# Side-chain requirements of a minibinder against an MqsA family antitoxin

The starting design was an 86-residue helical minibinder, modelled with its second helix lying against a type II toxin-antitoxin system MqsA family antitoxin from Planctomycetota. All structures and binding outcomes described here came from computation, not experiment.

Target sequence: MKPDTGPRSEKLKRSGRPFPWRCPECGQRKVQPATIAHTAEIKHDGRLYTVEIPELRVPRCEACGELVFDTQADEQIARELRRQLGLLSAEQIRRNRENLWLSQRQLAERLGVAVETISRWETGALTQSRAMDRYLRVYFGVPAVRAALDGDDAPACLGVEVRS

Starting design: NEEEEADREYLKVFEMLKAFRRILGKNEKYKDIAKRIASIRLNKYARGEITKEEVIEEVRKKLRDIDPEKAKEQLAEFDKEIEKLQ

In silico complex, binder last:
């Protein structure tokens, strides 16, 4: 379920609550913006990873230390995961697509994924699997792969030179 | 009044998300993930970005997806806890 601002005109009466917020752990109204060193566990591609974020910006309860993550904090953690795993960044995916003069829809069609998947990769809202990252890399970096996937015929056999 | 009603609804969302954390977090490897998911939903609710009903739907989806082997059991437990908070 992606975030949705909903019907804005009807929901403006329920504007966001100002800090401090009530802590979900201790109940005290002491959750404030903070910057802390943090170690996170992330499930990605069926595996658990541990990532270190030296300066994580995240709301935190001043009474008990509970972290109240937001989307921005989760994006910081996801970005660090991408770096740790050596995956293409959201900007690298976007830039390589644009260098090929492809729209997001065209790239999605070439790769056989939903256009929404490309969009989410390029905003950082979704981190690609390791398999998809390798697919992106060979598609972006190897002209023969692009030729094979962009063609209308059955896939060509790659990398084999046949003598006469 | 309206302020007291809003506080009561906010506390209900607190308790729903605590139940979610307990249920998914029974497996130690998902404890940190459960905290982050609950925190993000609370934050979005507090900012007015999602409703209480959307919080419930989103965390039910997470219970199905994160630990699929336990999903049926966890959803049943979560629904029971949600009913107690209504």
């Amino acid at each position: 379920m992606k975030p949705d601002t909903g019907p804005r005109s009807e929901k403006l009466k329920r504007s966001g609550r100002p800090f401090p917020w009530r802590c979900p752990e201790c109940g005290q109204r002491k959750v404030q913006p903070a910057t802390i060193a943090h170690t996170a566990e992330i499930k990605h591609d069926g595996r658990l990873y541990t990532v270190e974020i030296p300066e994580l910006r995240v709301p935190r309860c001043e009474a008990c230390g509970e972290l109240v993550f937001d989307t921005q904090a989760d994006e910081q953690i996801a970005r660090e995961l991408r770096r740790q795993l050596g995956l293409l960044s959201a900007e690298q995916i976007r830039r390589n697509r644009e260098n090929l003069w492809l729209s997001q829809r065209q790239l999605a069609e070439r790769l056989g994924v939903a256009v929404e998947t490309i969009s989410r990769w390029e905003t950082g809202a979704l981190t690609q699997s390791r398999a998809m990252d390798r697919y992106l890399r060979v598609y972006f970096g190897v002209p023969a792969v692009r030729a094979a996937l962009d063609g209308d015929d059955a896939p060509a056999c790659l990398g084999v030179e046949v003598r006469s | 009044n309206e302020e007291e009603e809003a506080d009561r609804e906010y506390l209900k969302v607190f308790e729903m998300l605590k139940a979610f954390r307990r249920i998914l977090g029974k497996n130690e490897k998902y404890k940190d993930i459960a905290k982050r998911i609950a925190s993000i939903r609370l934050n979005k609710y507090a900012r007015g970005e999602i409703t209480k009903e959307e919080v419930i739907e989103e965390v039910r989806k997470k219970l199905r997806d994160i630990d699929p082997e336990k999903a049926k059991e966890q959803l049943a437990e979560f629904d029971k806890e949600i009913e107690k908070l209504q």

In the middle of helix 2, binder Arg36, Ser39 and Ile40 gathered around target Phe69. On one side, binder Ile33 met the target strand carrying Lys43. On the other, binder Asn43, Ala46 and Arg47 faced the target loop containing Gly16, Arg17 and Trp21. Helix 1 added contacts along target residues 17 to 25.

## The Arg17 loop and the center of the site

The first variant, Arg47Asp/Glu57Leu, replaced an arginine that lay against target Trp21, paired with Asp70 and made a backbone hydrogen bond to Gly16, along with a glutamate that had no lasting contact. It ranked far better and became the current lead. The binder shifted, and both its Asp47 and Asn43 engaged target Arg17, by a salt bridge and a hydrogen bond respectively. Charge complementarity was the likely benefit, although the two changes were not separated.

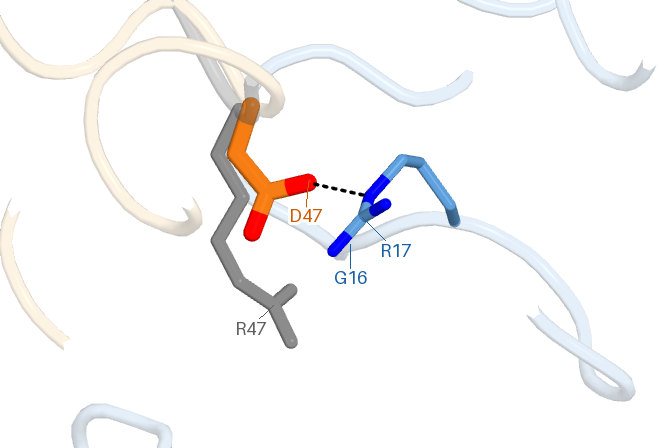
Arg47Asp near target Gly16 and Arg17, with the old binder laid onto the new pose (old side chain gray, new orange, target residues blue). Throughout, dashed lines are the polar contacts of just the one model drawn; the discussion ignores those that don't recur across predictions.

In Ile40Lys/Asn43Phe/Glu49Asn, the outgoing isoleucine had rested on target Phe69 and Asp74, the asparagine had hydrogen-bonded to Arg17 and the Phe69 backbone, and the glutamate had grazed Thr71. The combination was computed to be strongly unfavorable. No reliable binding arrangement emerged, perhaps because a charge entered a nonpolar contact while phenylalanine removed hydrogen bonds.

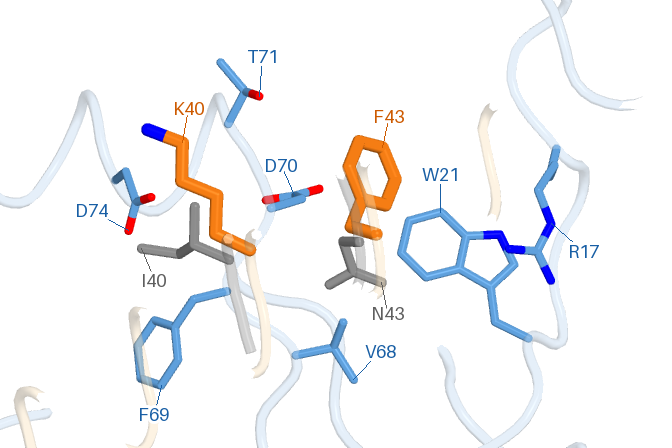
Asn43Phe and Ile40Lys with target Arg17, Phe69 and Asp74.

Glu3Leu/Ile33Lys altered a glutamate with no steady partner and an isoleucine now resting against target Glu41. It ranked far worse, and the binder could not be placed with confidence. Loss of nonpolar packing at binder position 33 seemed the more probable cause.

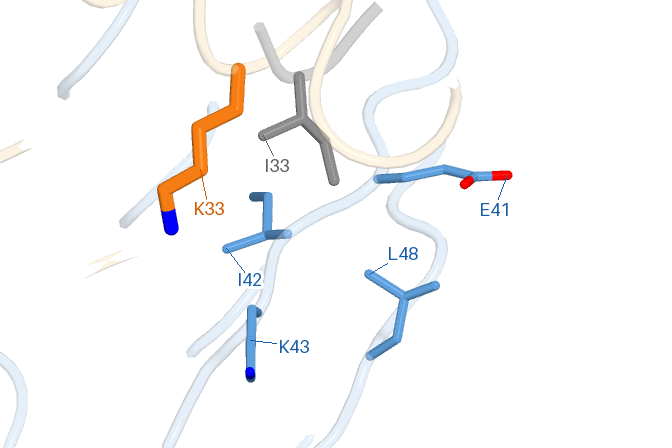
Ile33Lys beside target Glu41, Ile42, Lys43 and Leu48.

Ile40Lys/Asn43Leu/Glu49Arg returned to the residues that met target Phe69, Asp74, Arg17 and Thr71. This variant ranked far worse than the current lead. In a shifted pose, binder Lys40 paired with target Asp74 but left Phe69, while binder Leu43 lay against target Val68 and Asp70. The new salt bridge apparently could not repay the lost packing and hydrogen bonds.

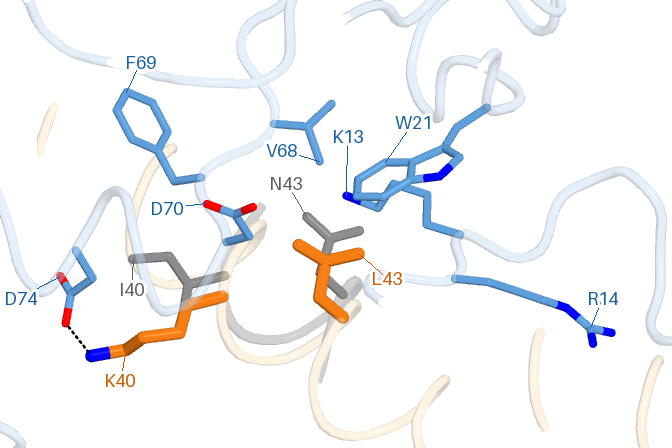
Asn43Leu and Ile40Lys with target Val68, Phe69, Asp70 and Asp74.

Arg21Gly/Arg36Val/Ser39Glu replaced a salt-bridge partner of target Glu25 and two residues that flanked target Phe69, hydrogen-bonding to the backbones of Glu41 and Phe69 respectively. The result was computed to be highly unfavorable, with no dependable pose. Valine cannot supply arginine's reach or side-chain hydrogen bonds, and glutamate may have crowded the serine's site.

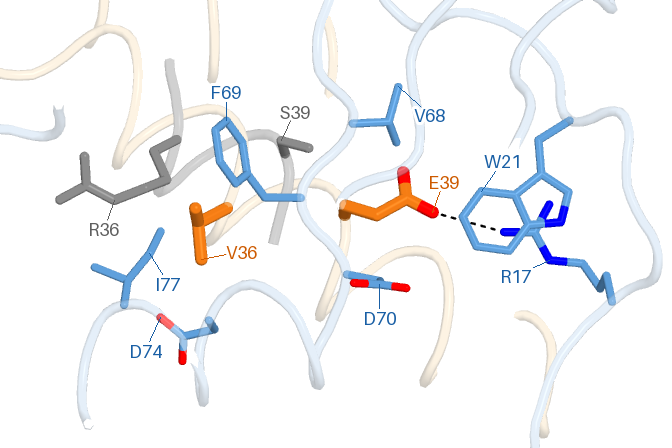
Arg36Val and Ser39Glu around target Phe69, Asp74 and Ile77.

## The basic patch and the strand edge

Asp7Glu/Ala46Glu lengthened an aspartate that no longer held a steady contact and replaced an alanine touching target Arg17. It ranked better, and both changes were carried forward. Binder Glu7 formed a salt bridge with target Arg22, while binder Glu46 both packed and paired with target Arg17. Longer side chains probably reached this basic patch more effectively.

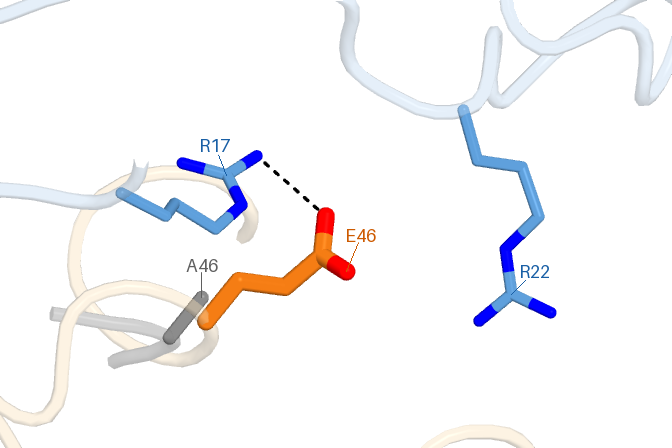
Ala46Glu with target Arg17 and Arg22.

Glu7Asp/Lys29Trp/Asp32Ala changed the new partner of target Arg22, a lysine lying on target Leu48, and an aspartate without a regular contact. The variant ranked far worse and had no convincing placement. Tryptophan may have been too bulky beside the strand, though the shorter acid could also have contributed.

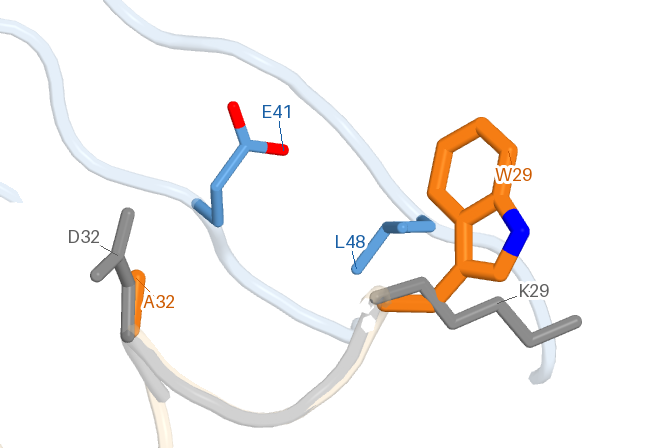
Lys29Trp and Asp32Ala near target Glu41 and Leu48, laid onto the earlier design's pose.

Arg36Gly/Glu46Gln exchanged the arginine spanning target Glu41 and Phe69, and the glutamate paired with target Arg17. It was computed to be very unfavorable, leaving the pose uncertain. As in the earlier valine variant, loss of binder Arg36 was a plausible cause, and glycine also tends to destabilize helices.

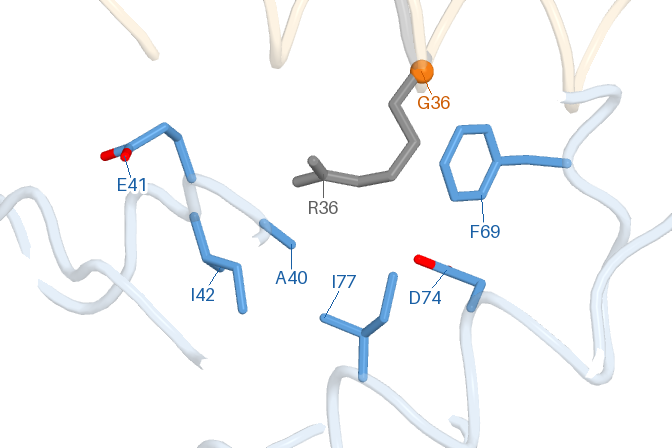
Arg36Gly near target Glu41, Phe69 and Asp74, laid onto the earlier design's pose.

Ile33Leu/Ile66Val involved one isoleucine nestled against target Glu41, Ile42 and Leu48, and another whose backbone hydrogen-bonded to target Lys43. The ranking was essentially unchanged, so the current lead stayed. Binder Leu33 only brushed the strand, Val66 kept the backbone bond, and Arg36 gained contacts with target Asp74 and Ile77, possibly offsetting the looser packing.

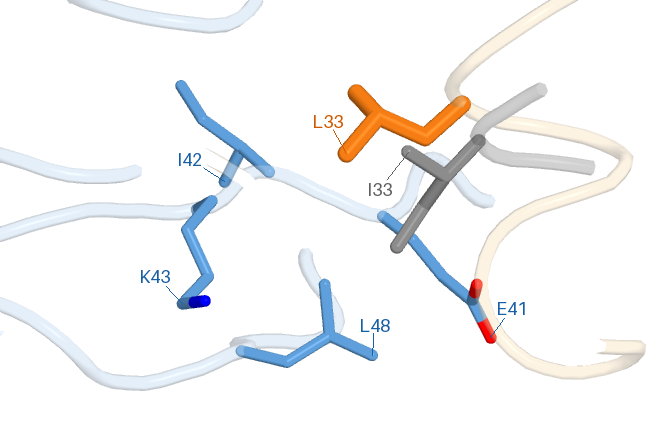
Ile33Leu against target Glu41, Ile42, Lys43 and Leu48.

Glu46Arg/Asp47Pro replaced both acids paired with target Arg17 and ranked worse. Binder Arg46 found no stable partner, Pro47 merely grazed target Leu12 and Lys13, and the salt bridge to target Arg22 disappeared. A positive charge probably suited this patch poorly, and proline may have distorted the helix end.

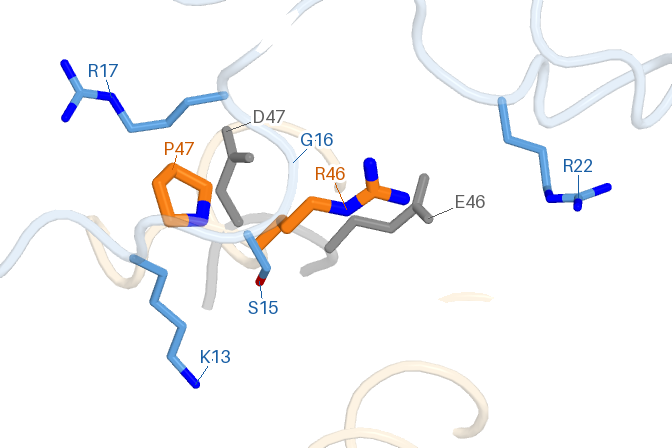
Asp47Pro and Glu46Arg near target Lys13, Arg17 and Arg22.

## The Phe69 surface and neighboring loops

Arg21Ala/Ile40Val/Glu49Arg changed the partner of target Glu25, the isoleucine on target Phe69 and Asp74, and the glutamate skimming target Thr71. It was computed to be favorable and became the current lead. Binder Ala21 gave up the salt bridge, Arg49 remained peripheral, and Val40 kept its predecessor's contacts while adding target Asp70. Elsewhere, binder Tyr30 met target Lys43 and binder Arg36 paired with target Asp74. The smaller valine may have let the helix settle better, but its effect was not isolated.

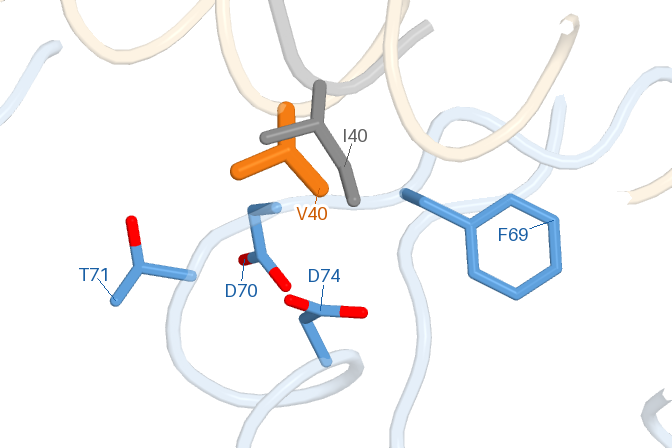
Ile40Val with target Phe69, Asp70, Thr71 and Asp74.

In Ser39Val/Gly48Ile, the serine had hydrogen-bonded to the backbone of target Phe69, and the loop glycine had lightly touched target Leu12. This variant ranked far worse, with no trustworthy pose. Loss of the hydroxyl, or strain from a branched residue in the binder's loop, could explain the decline.

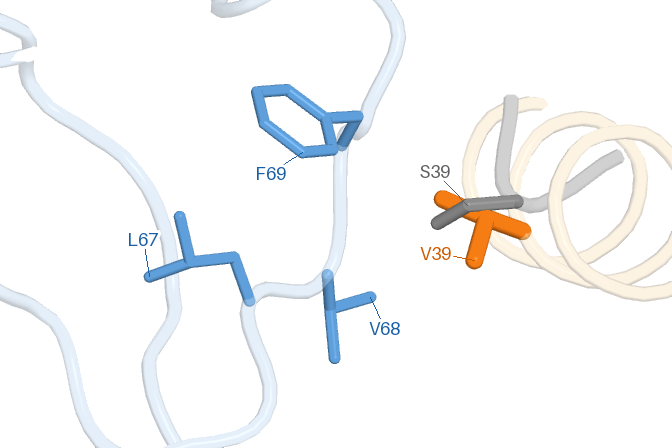
Ser39Val beside target Leu67, Val68 and Phe69.

Phe14Tyr/Glu46Trp/Asp47Asn altered a ring resting on target Pro24 and the two acids holding target Arg17. It was computed to be unfavorable. The binder moved, bringing its Tyr14 to target Pro3 and its Trp46 to target Thr5, Gly6 and Arg17, while its Asn47 only skimmed the loop. The new packing seemingly did not compensate for the lost salt bridges.

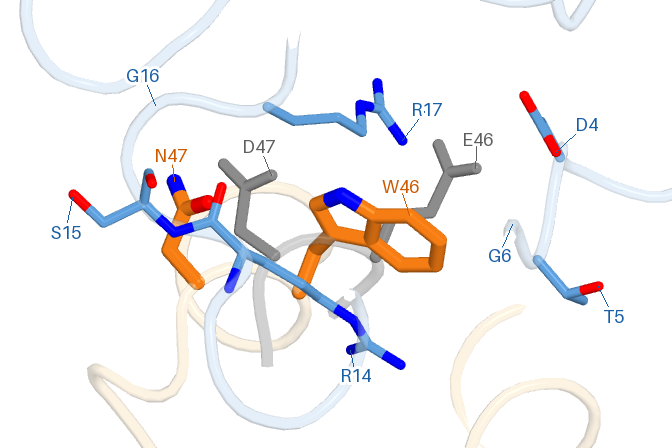
Glu46Trp and Asp47Asn with target Thr5, Gly6, Gly16 and Arg17.

Glu46Leu/Arg49Glu/Lys70Arg replaced one partner of target Arg17, an arginine at the edge of target Thr71, and a lysine without steady contact. It ranked about level with the current lead and was not kept. Binder Leu46 still lay against target Arg17, and the other two positions gained nothing. Packing may therefore have sufficed at position 46 while binder Asp47 remained.

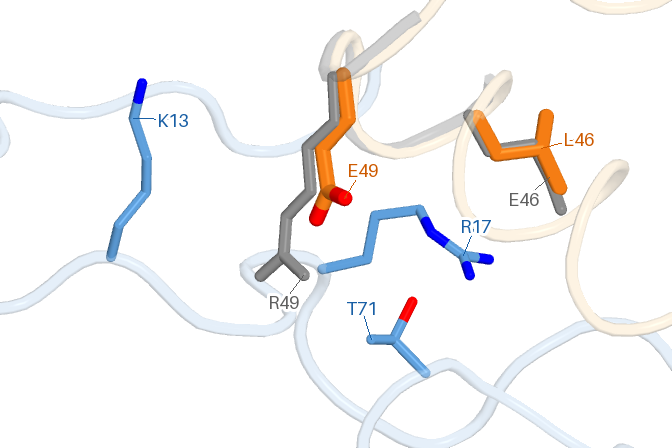
Glu46Leu and Arg49Glu with target Lys13, Arg17 and Thr71.

Tyr10Gln/Ile33Asn/Asp47Leu changed a tyrosine grazing target Arg22, the isoleucine on target Glu41 and Ile42, and the aspartate bonded to the side chain and backbone of target Arg17. It ranked far worse and yielded no credible arrangement, plausibly because contacts at both ends of helix 2 were disrupted together.

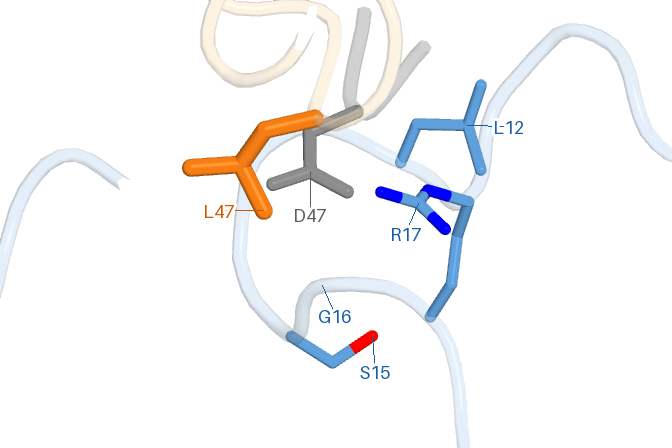
Asp47Leu near target Leu12, Gly16 and Arg17, laid onto the earlier design's pose.

## The interface as a whole

The best design was the lead produced by Arg21Ala/Ile40Val/Glu49Arg, which also carried Arg47Asp/Glu57Leu and Asp7Glu/Ala46Glu. It ranked far better than the start, and its interface was predicted with confidence.

Final design: NEEEEAEREYLKVFEMLKAFARILGKNEKYKDIAKRIASVRLNKYEDGRITKEEVILEVRKKLRDIDPEKAKEQLAEFDKEIEKLQ

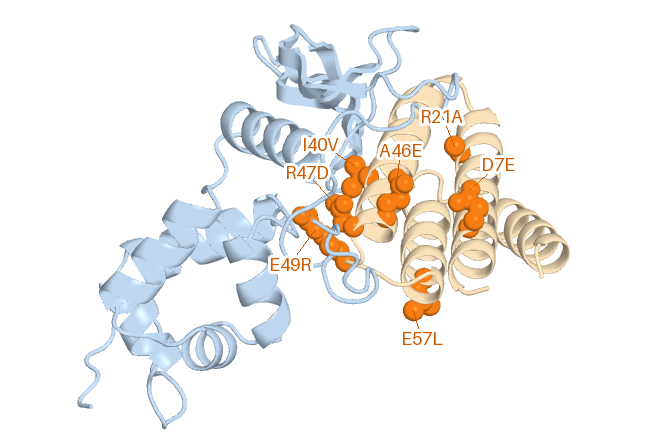
The final complex, with the target pale blue, the binder pale orange and side chains that differ from the start as orange spheres.

The predictions favored an interface carried by helix 2, although every change was assessed in combination with others. At its center, they favored arginine at binder position 36, a small hydrogen-bonding serine at 39, a compact nonpolar residue at 40 and asparagine at 43, all arranged around target Phe69 and Asp70. Toward the target strand, binder position 33 suited isoleucine or leucine. Facing target Arg17, the preference was for aspartate at binder position 47 and glutamate or leucine at 46, whereas the salt bridge from binder position 21 was dispensable.

Variants ranked worse when they placed lysine at binder position 33 or 40, shortened Arg36, enlarged Ser39, made position 43 nonpolar or removed the acid at 47. The modelled target thus preferred modest nonpolar packing, preserved hydrogen bonds to its backbone, and negative charge opposite its basic loop.